# Nanobody variants against a Burkholderia DUF7716 protein

The target is a DUF7716 domain-containing protein from Burkholderia.

Target sequence: MLSTPATTASLKHILEHPGDFSGWLSLPPMPWTLDTDGAFIEDPDDPEADTPPTTAPHPDWRVTLNSTTIEDIVINAHDQVDEPSIAQLFDAFVYYVENDEFILL

Starting nanobody, numbered sequentially along the chain: QVQLVESGGGLVQPGGSLRLSCAASGFTFGDYSMIWVRQAPGKGPEWIAYIYIIGLEARDDSTKGRFTISRDNAKNTLYLQMTSLKPEDTALYYCARVDLERGEIDYRGPGTQVTVSS

Here is the predicted structure of the unmutated complex.
Amino acid sequence: MLSTPATTASLKHILEHPGDFSGWLSLPPMPWTLDTDGAFIEDPDDPEADTPPTTAPHPDWRVTLNSTTIEDIVINAHDQVDEPSIAQLFDAFVYYVENDEFILL
Amino acid sequence: QVQLVESGGGLVQPGGSLRLSCAASGFTFGDYSMIWVRQAPGKGPEWIAYIYIIGLEARDDSTKGRFTISRDNAKNTLYLQMTSLKPEDTALYYCARVDLERGEIDYRGPGTQVTVSS
Repeated sequence: MLSTPATTASLKHILEHPGDFSGWLSLPPMPWTLDTDGAFIEDPDDPEADTPPTTAPHPDWRVTLNSTTIEDIVINAHDQVDEPSIAQLFDAFVYYVENDEFILL
Repeated sequence: QVQLVESGGGLVQPGGSLRLSCAASGFTFGDYSMIWVRQAPGKGPEWIAYIYIIGLEARDDSTKGRFTISRDNAKNTLYLQMTSLKPEDTALYYCARVDLERGEIDYRGPGTQVTVSS
């Protein structure tokens, strides 16, 4: 019996290195912090990943955002302020998950 | 010293409304995300609403939009507006400051009791 582990990382690490991941980020229920671990899921039937997978790795977890969207959130924050803090990146991520929009910093 | 002091709780009939306040002192209030948590007897703590540093809010889906978190950084005060209260909302409600990097509540208030009963 062999399972392929999902790529996991803390939200802090994900927001500090957004280009290192692929697929859709799944997270446990809120509240989230920078210490919250998420797991990336790839949909092998949709390599463009323009729609989220229909299942999360756990029944209580939810699929949130594609890795390219997370990268865009970080880029957008850097377009708005010089050297955004990790707290600002976190707020930008959570805001986008809740509102499907980039935060205004 | 960091202090958080809640007020506004009390006895209310089902369907009623309450506004809870949390007065903060001893830190730069506007630099922190804040959270309201409740704890009913015999149950674990349950987060209710989280407010971001810039004033945007997130709420737990279980409240079904009945509770609204807000903050007034000029007054160092956090609020929870509760409407359409039900007996299952009976709990101790407390505000807390979040240590975002440690993933923990680092300071909380003593709480204010909300009792929803006929």

All structures and binding outcomes here are computed rather than measured.

## Glu101→Ala

Glu101, in the binder's CDR3, lightly touches target Lys12, Leu34, Asp35 and Ile86. The alanine variant should bind less tightly than the starting design, our baseline. It has no reliable modelled pose, so the reason is uncertain, though an acidic side chain may suit the nearby lysine.

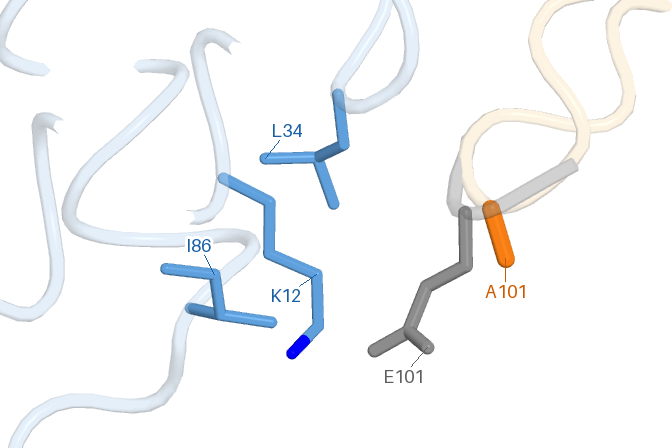
Glu101→Ala near target Lys12, Leu34 and Ile86, with the old side chain gray, the new one orange and target residues blue. Here and below, any dashes link polar atoms that lie close in one sampled model; the text counts only contacts that most of the models share.

## Gly103→Ile

The binder's Gly103, also in CDR3, grazes target Thr33 and Asp35. Checked in silico, isoleucine here looks like a downgrade. The design cannot be placed with confidence; perhaps a branched side chain crowds the loop or restricts a backbone shape that glycine allows.

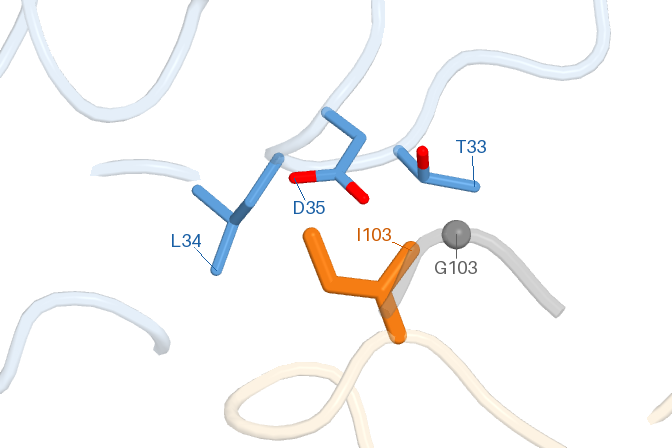
Gly103→Ile beside target Thr33, Leu34 and Asp35.

## Ile53→Arg

Ile53, in CDR2, makes only glancing contact with Ala87 and Asp91 on a target helix. In the predictions, arginine appears to boost binding greatly. Arg53 rests against both residues and forms a salt bridge with Asp91, so its reach and positive charge probably explain the gain. This design becomes the baseline.

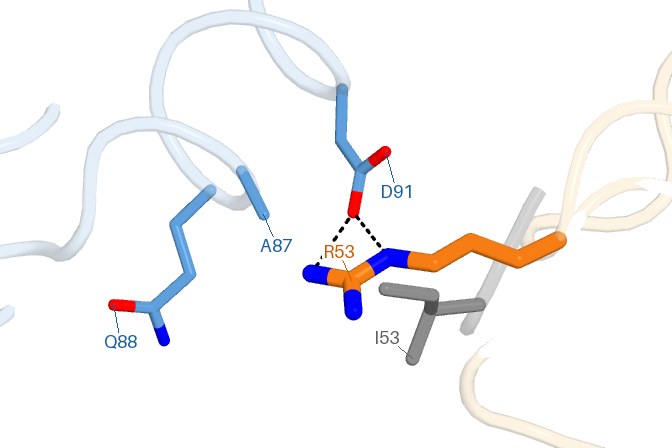
Ile53→Arg with target Ala87, Gln88 and Asp91.

## Tyr52→Met

Tyr52, in CDR2, lies against target Met30, Phe90 and Val94 and hydrogen-bonds to the backbone of target Trp32. With methionine, the binder is predicted to rank far below the baseline. No dependable pose emerges. Methionine is hydrophobic, but presumably cannot replace the flat ring and its hydroxyl.

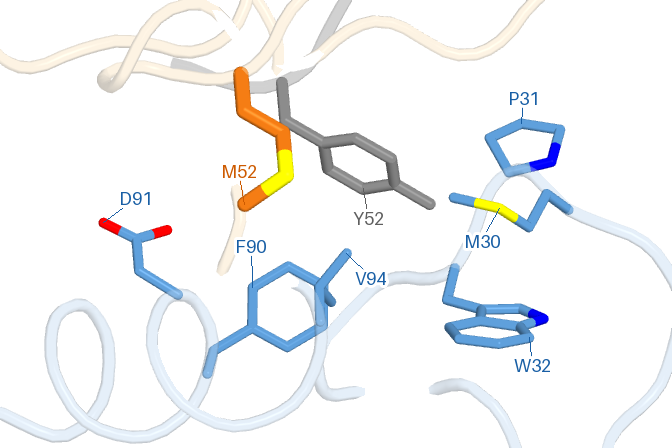
Tyr52→Met among target Met30, Trp32, Phe90 and Val94.

## Tyr52→Glu

Glutamate now replaces the same tyrosine, which spans the target's hydrophobic patch and Trp32 backbone. Owing to this mutation, the modelled complex weakens sharply. Its geometry is uncertain, but burying a carboxylate among nonpolar side chains would likely be costly.

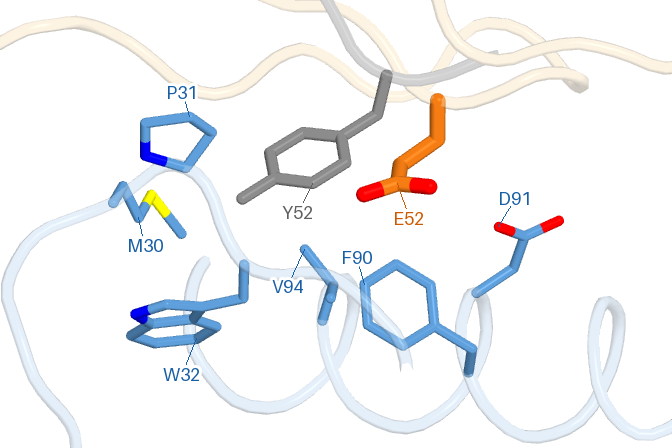
Tyr52→Glu among target Met30, Trp32, Phe90 and Val94.

## Leu56→Asn

Leu56, in CDR2, leans on the target's helical Val94, Tyr95 and Glu98. The asparagine variant is expected to bind less tightly than the baseline. Asn56 loses Tyr95 and only brushes the other two, suggesting that a small polar amide covers this surface less well than leucine.

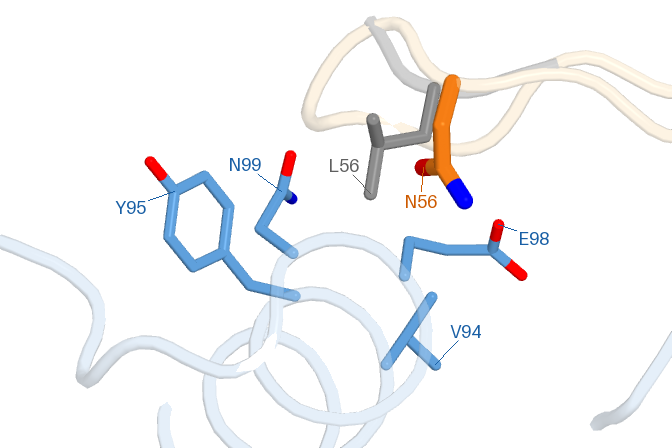
Leu56→Asn beside target Val94, Tyr95 and Glu98.

## Ile54→Leu

Ile54, in CDR2, contacts the target's Asp91, Tyr95 and Ile103. Tested computationally, leucine looks like a step down. Leu54 keeps only Asp91, and the binder's Arg53 loses its packing against target Ala87. Since the two side chains are isomers, the position of the branch probably matters.

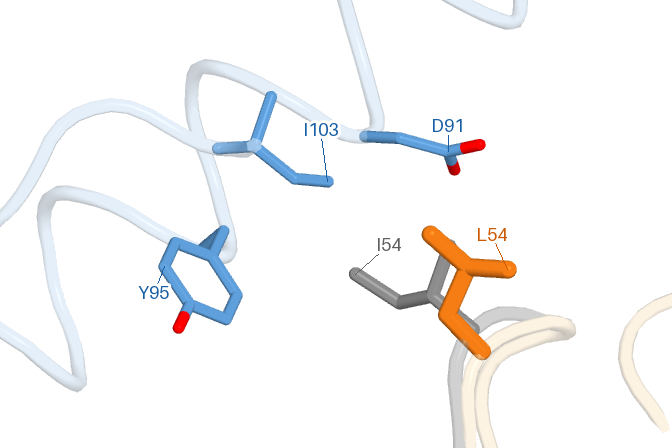
Ile54→Leu with target Asp91, Tyr95 and Ile103.

## Leu100→Ile

Leu100, in CDR3, nestles against target Thr33, Leu34, Ala87 and Phe90, and shares a backbone-to-backbone hydrogen bond with Leu34. By the calculations, isoleucine appears to improve binding. Ile100 keeps that bond and every packing partner except Phe90, so the contacts do not explain the gain. It joins Arg53 in the baseline.

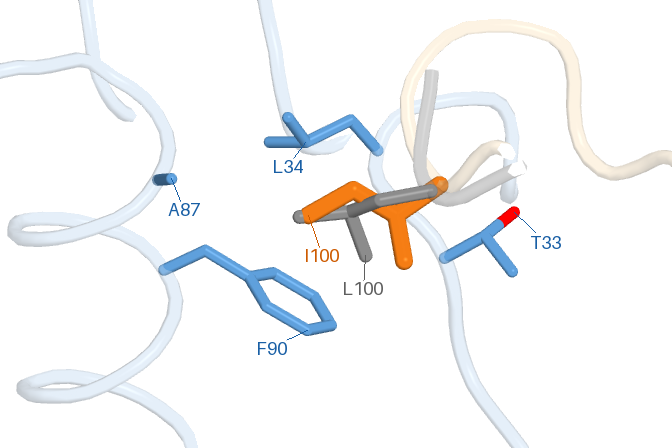
Leu100→Ile among target Thr33, Leu34, Ala87 and Phe90.

## Arg102→Thr

Arg102, in CDR3, just reaches target Asp35. With threonine, the design likely ranks below the baseline in predicted binding. Thr102 skims target Thr33 and Asp35, while the binder's Glu101 gains a backbone hydrogen bond with Asp35. Losing a positive charge near that aspartate may outweigh the added bond.

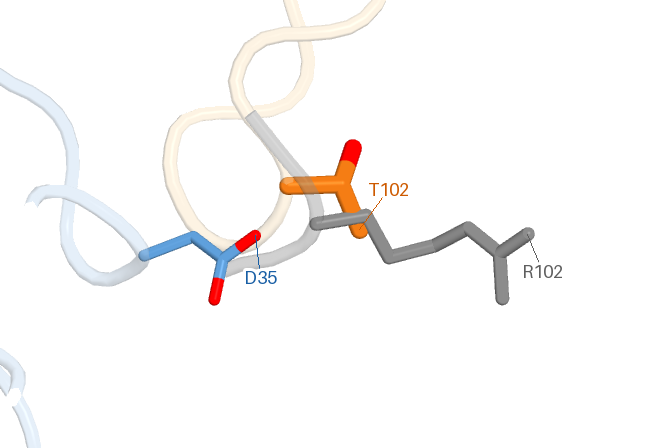
Arg102→Thr near target Asp35.

## Tyr52→Pro

Proline takes the place of the CDR2 tyrosine that meets target Met30, Trp32, Phe90 and Val94. As a result, the complex is predicted to weaken greatly, and no trustworthy pose is found. Proline lacks both the aromatic ring and the hydroxyl, and may also distort the loop.

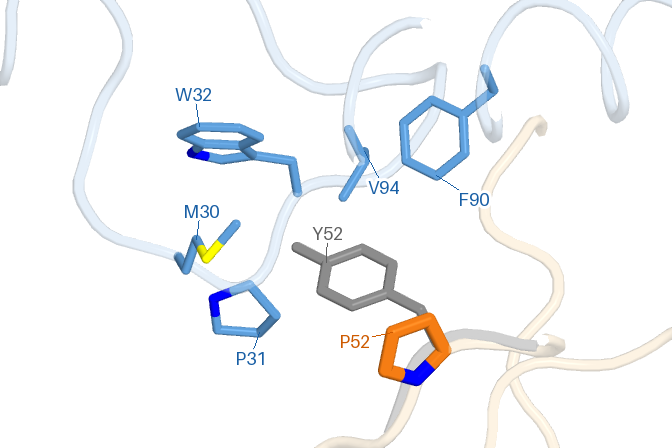
Tyr52→Pro laid onto the earlier design's pose, with target Met30, Trp32, Phe90 and Val94.

## Arg53→Ile

In the current baseline, the binder's Arg53 contacts target Ala87 and Asp91, with a hydrogen bond to the former's backbone and a salt bridge to the latter. Returning to isoleucine should give far weaker predicted binding. Ile53 scarcely reaches Asp91, and packing is also lost between binder Ala58 and target Pro31, and between binder Glu101 and target Leu34. Arginine may therefore help seat the wider interface.

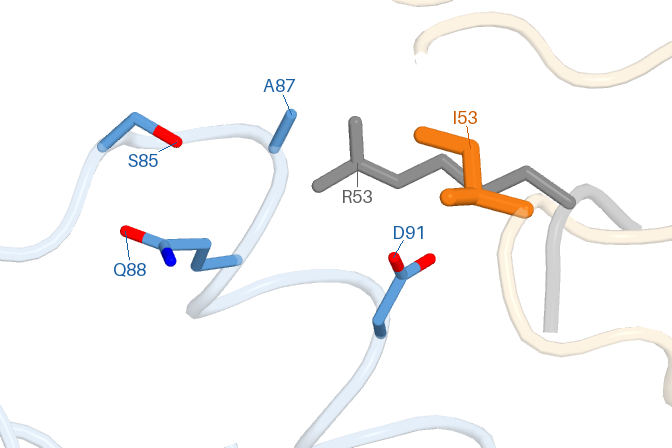
Arg53→Ile with target Ala87, Gln88 and Asp91.

## Tyr50→Phe

Tyr50, in CDR2, rests on target Pro31. Checked in silico, phenylalanine looks like an upgrade. The ring stays on Pro31, while binder Glu101 gains packing against target Lys12 and binder Ile100 loses its packing against target Leu34. Removing the hydroxyl may lower the cost of shedding water, though the contacts leave the cause open. Phe50 is carried forward with Arg53 and Ile100.

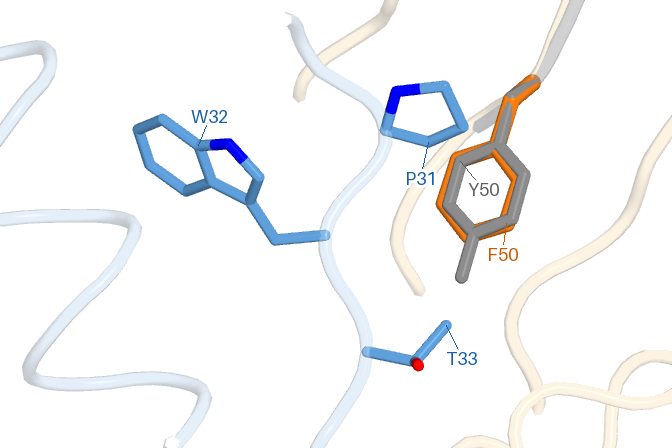
Tyr50→Phe beside target Pro31, Trp32 and Thr33.

## Ser33→Asp

The binder's Ser33, in CDR1, has no consistent contact with the target. In the predictions, aspartate appears to compromise binding severely. Asp33 has no steady partner either; elsewhere, binder Ile100 regains packing with target Leu34 and binder Glu101 loses it with target Lys12. These shifts hardly explain so large an effect, but the new charge might disturb the binder's own loops.

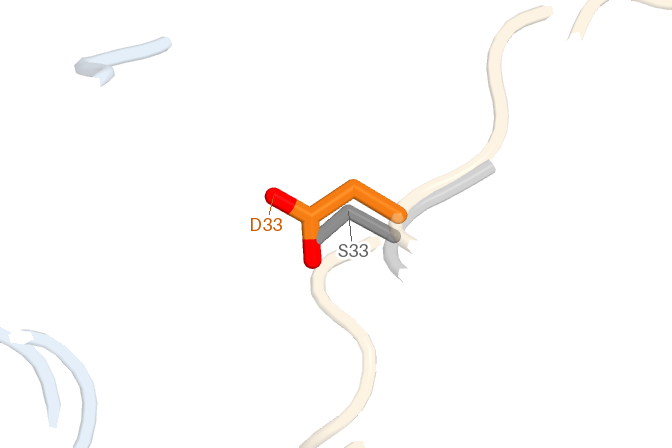
Ser33→Asp, with no target residue close enough to be drawn.

## Ile54→Leu with Phe50 and Ile100

The binder's Ile54 now sits against target Asp91 and Tyr95. With leucine, the design is expected to rank below the baseline as a binder. Leu54 again keeps only Asp91, and this time binder Arg53 loses packing against that aspartate. Both backgrounds suggest that isoleucine's shape suits Tyr95 while accommodating the neighboring arginine.

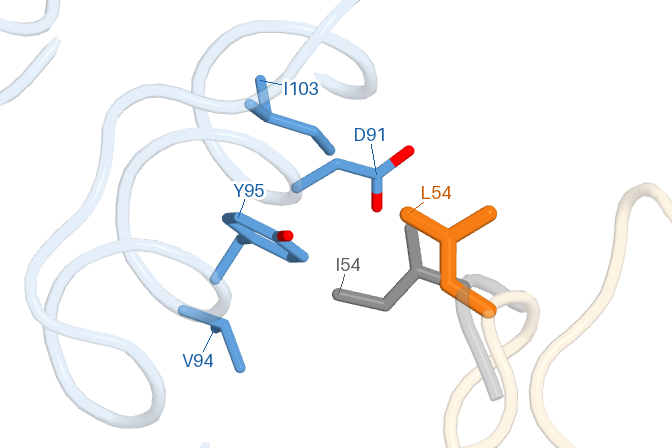
Ile54→Leu with target Asp91, Val94, Tyr95 and Ile103.

## Arg53→Asn

Asparagine replaces the CDR2 arginine that lies along target Ala87 and pairs with target Asp91. Owing to this mutation, the computed complex weakens. Asn53 hydrogen-bonds to Asp91, but the packing and salt bridge disappear. A short neutral amide seems only a partial substitute for a long, charged side chain.

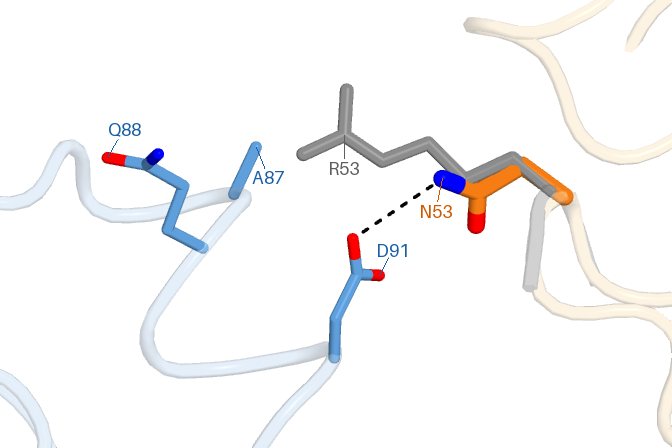
Arg53→Asn with target Ala87, Gln88 and Asp91.

## Tyr52→Ser

The binder's Tyr52 still covers target Met30, Phe90 and Val94 and bonds to the Trp32 backbone. The serine variant is predicted to bind far less tightly than the baseline, and its placement is unresolved. Serine retains a hydroxyl, but is probably too short to reach that backbone or fill the ring's space.

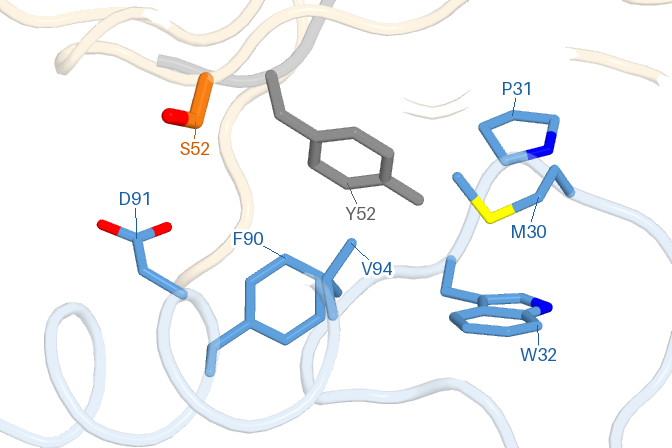
Tyr52→Ser among target Met30, Trp32, Phe90 and Val94.

## Tyr50→Phe/Ile53→Arg/Leu100→Ile

The best design overall combines these three mutations. It ranks far above the start in predicted binding, and its interface is modelled with confidence.

Final sequence: QVQLVESGGGLVQPGGSLRLSCAASGFTFGDYSMIWVRQAPGKGPEWIAFIYRIGLEARDDSTKGRFTISRDNAKNTLYLQMTSLKPEDTALYYCARVDIERGEIDYRGPGTQVTVSS

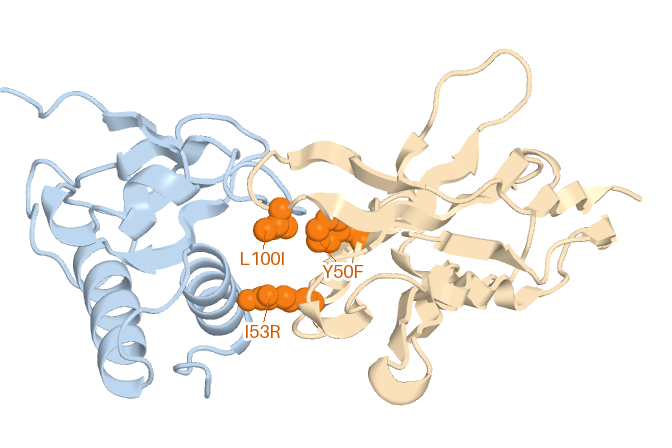
The whole final complex, with the target pale blue, the binder pale orange and the side chains of Tyr50→Phe/Ile53→Arg/Leu100→Ile as orange spheres.

## What this target wants from a binder

The predictions favor an interface built around CDR2. Binder position 52 calls for tyrosine, whose ring covers target Met30, Phe90 and Val94 while it hydrogen-bonds to the Trp32 backbone. Position 53 does best with arginine, long and positive, opposite target Asp91. Nonpolar side chains suit the adjoining helical surface, with isoleucine preferred at 54 and leucine at 56. Phenylalanine is favored at 50, where it joins binder Trp47 and Ala58 around target Pro31.

In CDR3, the favored Ile100 ends up against target Thr33 and Phe90, with its backbone bonded to Leu34. Beside it, binder Glu101 forms a salt bridge with target Lys12 in the final model.

The predictions argue most strongly against removing the binder's Tyr52 ring, returning to isoleucine at 53, or placing aspartate at 33, even though that position has no steady target contact. They also disfavor leucine at 54, asparagine at 53 or 56, alanine at 101, threonine at 102 and isoleucine at 103.